Client: The target is bacterial ammonia monooxygenase: MSQVSPILRRGTTGYFHWCPACDVMHQLPDGWLFNADVNKPTFSPSFKHGGKRVEIVDGKWTGEWVRDANGAPVDGTCHYVITAGMIHFCNDSWHGRFDVVPMPPIPSHISDFI

The starting minibinder is: QFYSITIHYRDDEGFSAYIFFAFFEDGTLIVTIVFRGSPEEIIRVFSANEFDKAMKWAKAEVERVKRERRQ

Structure prediction before any mutation:
């Protein structure tokens, strides 16, 4: 995996970017329409990441999801469109965002995943 | 519309991994695991209907790598 712009990394099966709403990297897999501009990327259609929250106990992943009182995994869905280097959040995401923001530079502490 | 799941695992001792589950329209599920401090990607292909198997495999793989780095 290598950084191809301040906002994008290239892996074997697609691109990766930092999500400022979820505070994680999201995968942008190959097979989407892509304008080939790594500085102002446009991907079509939308991305919908069904991130379920993972259970951490004493700093260790238990291998389970965080579950609500009914035993269901807690939703972490993040839904957005990337157009010209901007993230357009859809309002059906777990975080409730609906704004348009620039794709942020990938944080330096993530650069260790080179 | 693409669907994926991302798991970020980290602990207080500096271990960090990302697990990416990418669900493709052809029914393929590709799992990619990356680790802090390594340029290599661990990749395995499943069918989309094998998600439970893929999750169990990914958990075991992360735990194996975590054990090896602590030894």
């Amino acid at each position: 995996m290598s950084q191809v712009s301040p906002i994008l990394r290239r892996g074997t099966t697609g691109y990766f970017h930092w999500c400022p709403a979820c505070d994680v990297m999201h995968q942008l897999p190959d097979g989407w329409l892509f304008n080939a501009d790594v500085n102002k990327p446009t991907f079509s259609p939308s991305f919908k990441h069904g991130g379920k929250r993972v259970e951490i106990v004493d700093g260790k992943w238990t291998g389970e999801w965080v579950r609500d009182a009914n035993g269901a995994p807690v939703d972490g869905t993040c839904h957005y469109v990337i157009t010209a280097g901007m993230i357009h959040f859809c309002n059906d995401s777990w975080h409730g965002r609906f704004d348009v923001v620039p794709m942020p530079p990938i944080p330096s502490h993530i650069s260790d995943f080179i | 519309q693409f669907y994926s799941i991302t798991i970020h695992y980290r602990d207080d001792e500096g271990f960090s991994a990302y697990i990416f589950f990418a669900f493709f329209e052809d029914g393929t599920l590709i799992v990619t695991i990356v680790f802090r401090g390594s340029p290599e990607e661990i990749i395995r292909v499943f069918s989309a209907n094998e998600f439970d198997k893929a999750m169990k495999w990914a958990k075991a793989e992360v735990e194996r790598v975590k054990r090896e780095r602590r030894q």

Consultant: Every structure here is modelled, and every effect on binding is predicted from those models rather than measured.

Client: What does the first step, T6->S in the binder, do?

Consultant: Predicted binding is about the same, so T6 stays. Threonine only grazes target M25 and H26, while serine hydrogen-bonds to the M25 backbone. That gain may be offset elsewhere: binder F2 loses contact with target F47, and binder S4 loses its backbone bond to target K48.

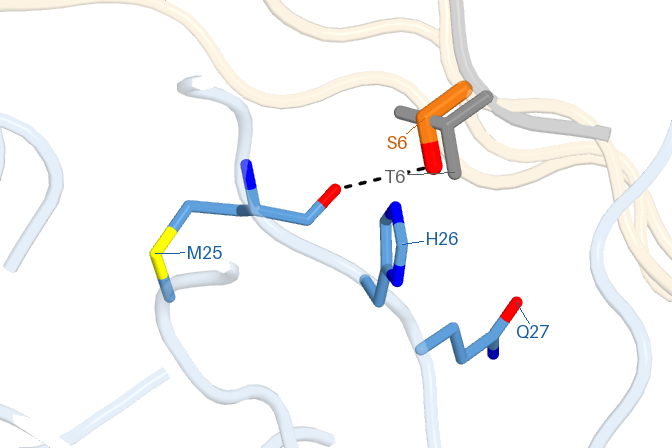
T6->S beside target M25, H26 and Q27, with the old side chain gray, the new one orange and target residues blue. Only one of the repeated predictions is pictured each time, with dashes for its possible hydrogen bonds; only those that persist from model to model count as bonds in the text.

Client: What about T32->R?

Consultant: It is expected to hurt, and T32 remains. This third-strand threonine lightly touches target T13. Arginine is longer and charged, so it may fit poorly, but the variant has no reliable bound model to confirm that.

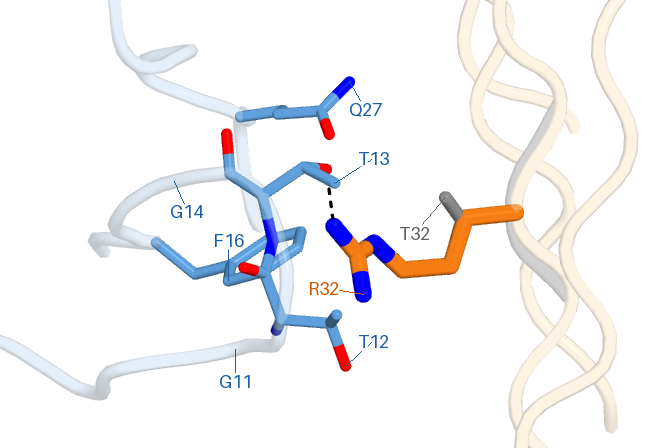
T32->R near target T12, T13 and F16.

Client: And F20->D with E41->Q?

Consultant: Predicted affinity is lower, so neither is kept. F20, on the binder's second strand, rests against target F16, M25 and Q27, while its loop residue E41 hydrogen-bonds to target M1 and T12. The variant's placement is uncertain. Putting a charge on a largely nonpolar patch could be costly, but either substitution may be responsible.

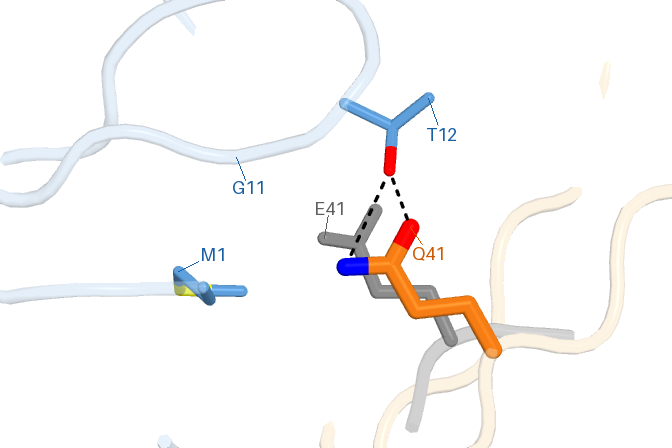
E41->Q beside target M1, G11 and T12.

Client: How do I5->M and I7->S fare?

Consultant: The pair is expected to reduce affinity and is dropped. On the binder's first strand, I5 skims target G50, G51, K52 and W65, and I7 lies against target V54 and W61. Small, polar serine probably sacrifices that hydrophobic packing, though the new contacts are unclear and methionine may contribute.

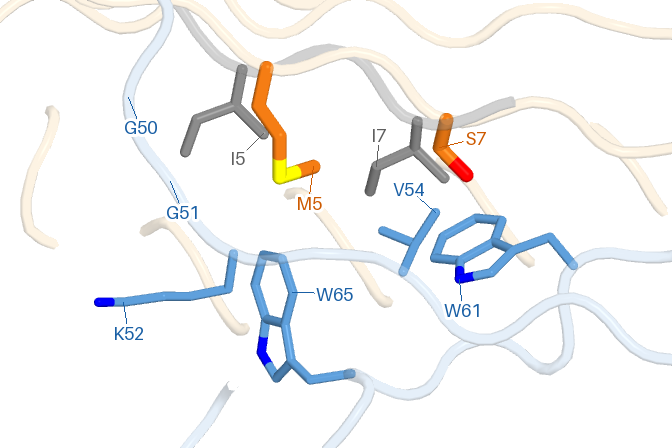
I5->M and I7->S near target G50, V54, W61 and W65.

Client: What happens with Y9->E and K66->R?

Consultant: Predicted binding is much stronger, making this the best design so far. On the binder's first strand, Y9 contacts target K60; glutamate also reaches target W61 and hydrogen-bonds to its backbone. Its negative charge may suit the lysine too. In the binder's helix, R66 makes fuller contact with target K60 than K66 does, despite their like charges. Contacts elsewhere are both gained and lost, and neither substitution can be credited alone.

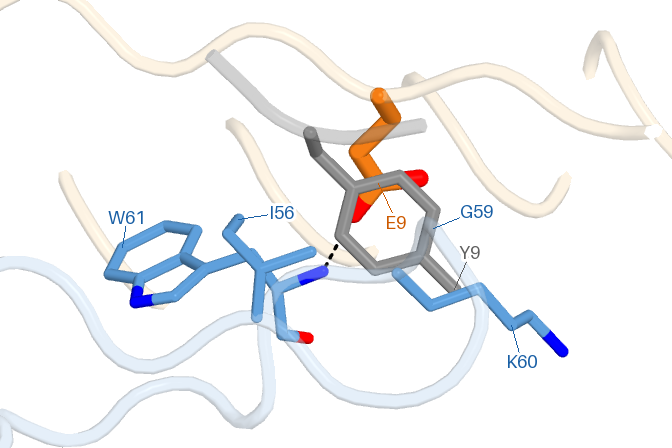
Y9->E beside target G59, K60 and W61.

Client: From there, what about Y18->K and F20->I?

Consultant: That design is predicted to bind far more weakly, so both aromatics stay. Binder Y18 lies against target M25 and I110 and hydrogen-bonds to the M25 backbone, while binder F20 covers target F16, M25 and Q27. No dependable pose emerges, but lysine and isoleucine plausibly cannot replace two broad rings on this surface.

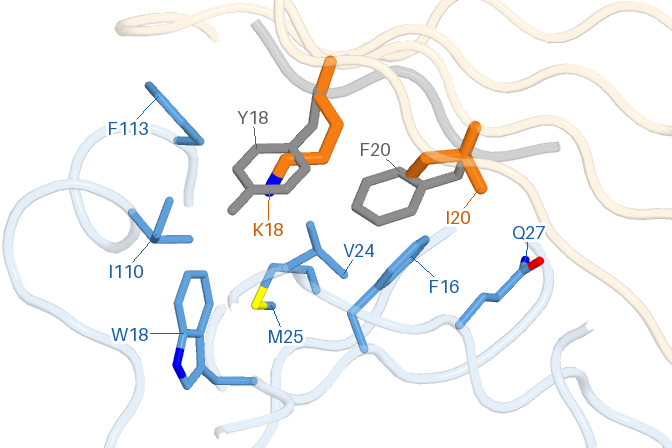
Y18->K and F20->I near target F16, M25, Q27 and I110.

Client: And E9->K with E41->F?

Consultant: Predicted affinity is much lower, and both glutamates are retained. The variant cannot be placed with confidence. Lysine might be repelled by target K60, while phenylalanine cannot make glutamate's side-chain hydrogen bonds to target T12. Either could explain the drop.

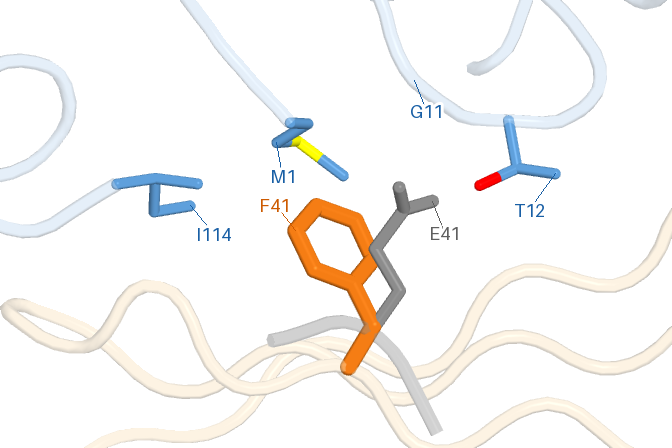
E41->F, laid onto the earlier design's pose, near target M1, G11 and T12.

Client: What do S4->G and I5->L do?

Consultant: Together they are expected to enhance affinity, and both carry forward. Glycine gives up serine's contact with target H49 but keeps the backbone hydrogen bonds to target K48 and G50. Where isoleucine meets only target G50, leucine also reaches V54 and W65. That wider hydrophobic contact may outweigh binder F21 losing touch with target W61, although this step does not separate the substitutions.

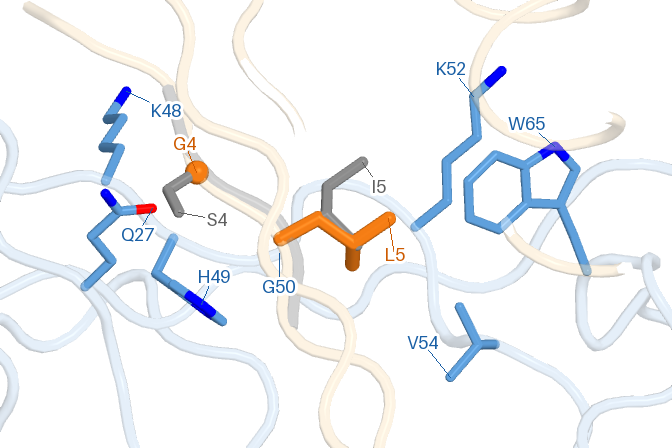
S4->G and I5->L beside target K48, G50, V54 and W65.

Client: How about F2->D with L5->S?

Consultant: Predicted binding is weaker, so the pair is discarded. Binder loop position 2 only brushes target K48 either way. Serine hydrogen-bonds to the target G50 backbone but loses leucine's packing against G50, V54 and W65, which seems the likelier cause.

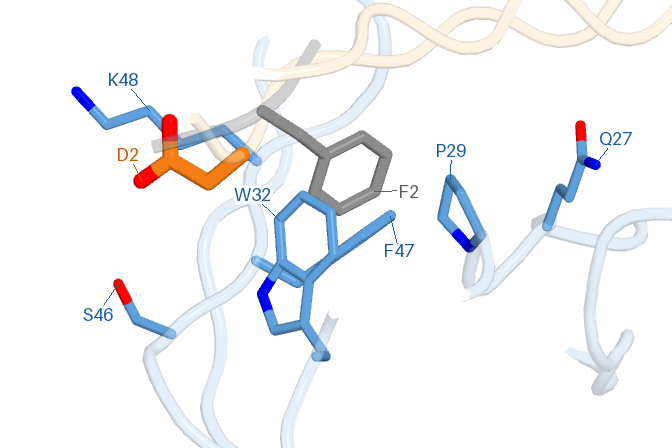
F2->D near target W32, F47 and K48.

Client: And R10->K with F20->Q?

Consultant: These are expected to hurt, and neither is adopted. Binder position 10 keeps its backbone bond to target G59. Glutamine at 20 still touches target F16 but loses M25 and Q27. Binder Y18 also loses its bond to target M25, and binder E41 its packing on target M1 and G11. This again suggests that the F20 ring matters.

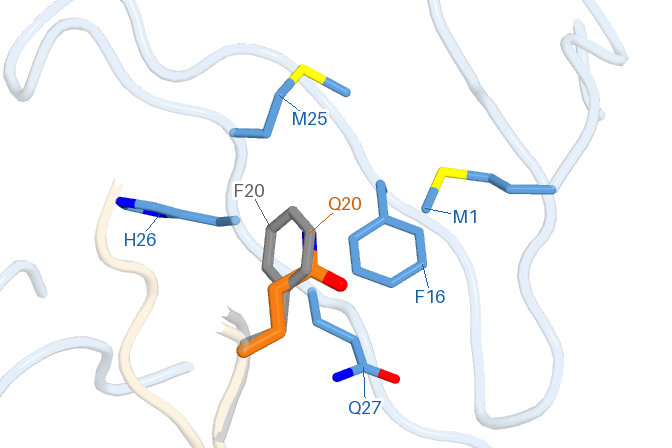
F20->Q beside target F16, M25 and Q27.

Client: What comes of F2->Y and G4->S?

Consultant: Predicted affinity hardly moves, so the best design so far stands. Tyrosine, like phenylalanine, just grazes target K48. Serine keeps both backbone bonds and adds a hydrogen bond to the target Q27 backbone. Its harmless return hints that leucine drives the earlier paired gain.

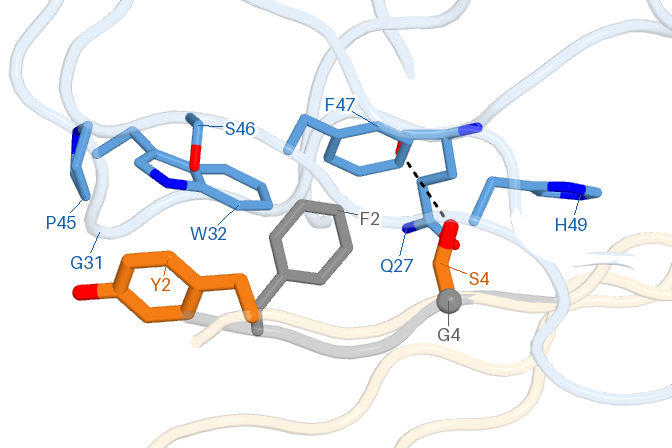
F2->Y and G4->S near target Q27, W32, F47 and H49.

Client: What about F2->I alone?

Consultant: It is expected to make little difference, and F2 stays. Isoleucine trades a faint touch on target K48 for packing against target W32, a hydrophobic contact with no evident benefit.

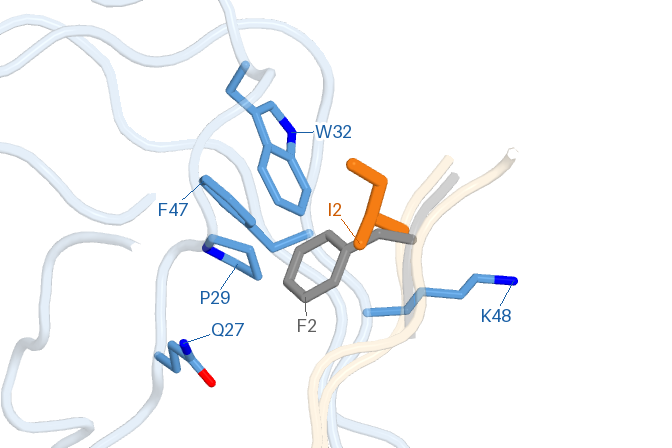
F2->I near target P29, W32 and K48.

Client: And F2->W?

Consultant: Predicted binding is again similar, so it is not kept. The larger ring lies against target K48, G50 and G51. The contacts do not explain why this extra coverage brings no gain.

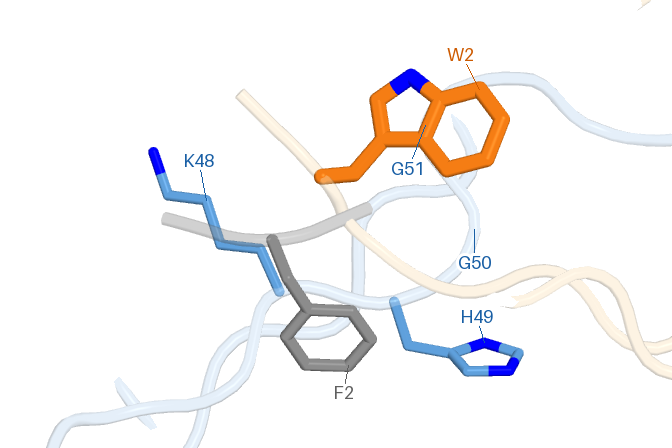
F2->W, with the old binder laid onto the new pose, beside target K48, G50 and G51.

Client: What does Y3->N do?

Consultant: This design is predicted to bind more tightly and becomes the best design so far. Tyrosine, in the binder's opening loop, scarcely reaches target K48. Asparagine sits against target W32 and hydrogen-bonds to the K48 backbone through both its own backbone and its side chain. The short amide seems to extend the pairing along the binder's first strand. Binder F24 also gains contact with target D30.

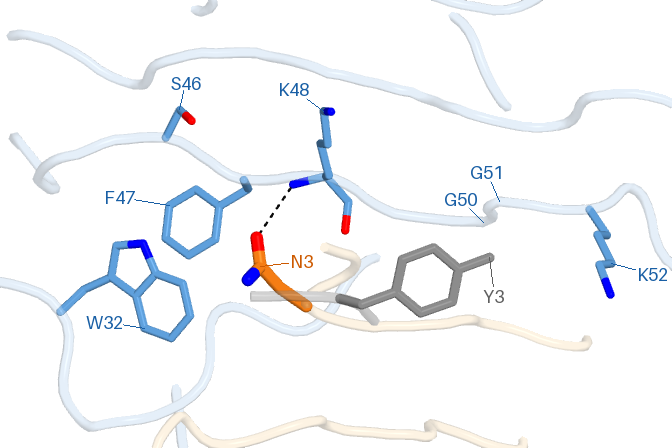
Y3->N beside target W32, F47 and K48.

Client: How do F2->M and F35->A compare?

Consultant: Predicted affinity is essentially unchanged, and neither carries forward. Binder F2 now spans target K48 through G51 and T77, whereas methionine meets only G50. On the binder's third strand, position 35 skims target F113 with either side chain. Neither ring appears essential.

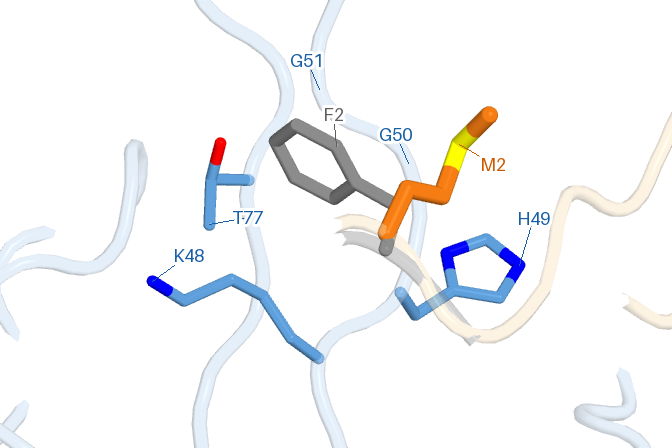
F2->M near target K48, G50 and T77.

Client: And E63->N?

Consultant: It is expected neither to help nor to hurt, so E63 remains. This helix glutamate forms a salt bridge with target K60, while asparagine makes no lasting contact. Binder K59 also loses touch with target T62 and G63, as binder T6 gains contact with target M25. The salt bridge may be dispensable, or its loss compensated.

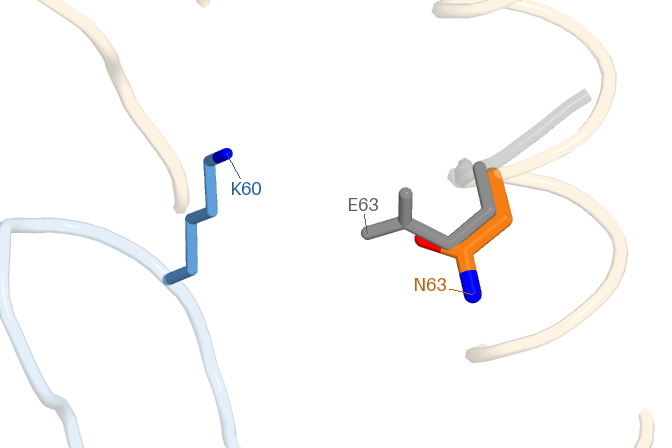
E63->N beside target K60.

Client: Which design is best overall?

Consultant: The one with Y3->N, S4->G, I5->L, Y9->E and K66->R, which is predicted to bind far more tightly than the start: QFNGLTIHERDDEGFSAYIFFAFFEDGTLIVTIVFRGSPEEIIRVFSANEFDKAMKWAKAEVERVRRERRQ

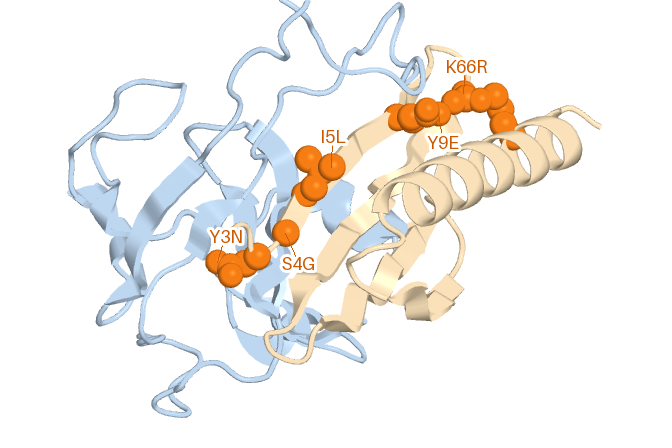
The final complex, with the target pale blue, the binder pale orange and side chains that differ from the start as orange spheres.

Client: So what does this target want from a binder?

Consultant: The predictions favor backbone pairing with target K48 and G50, with asparagine at binder position 3 and a small residue at 4. They favor hydrophobic L5 and I7 against the target's V54, W61 and W65 patch, and aromatic Y18 and F20 around target M25. Glutamate appears to suit binder position 9, alongside R66, near target K60 and W61, and position 41 near target M1 and T12. Apart from N3, these preferences are inferred from paired substitutions.

Binder position 2 tolerates several large, uncharged side chains, and positions 6, 35 and 63 show some freedom. The predictions argue against arginine at 32, serine at 5 or 7, replacing the rings at 18 and 20, and combining lysine at 9 with phenylalanine at 41.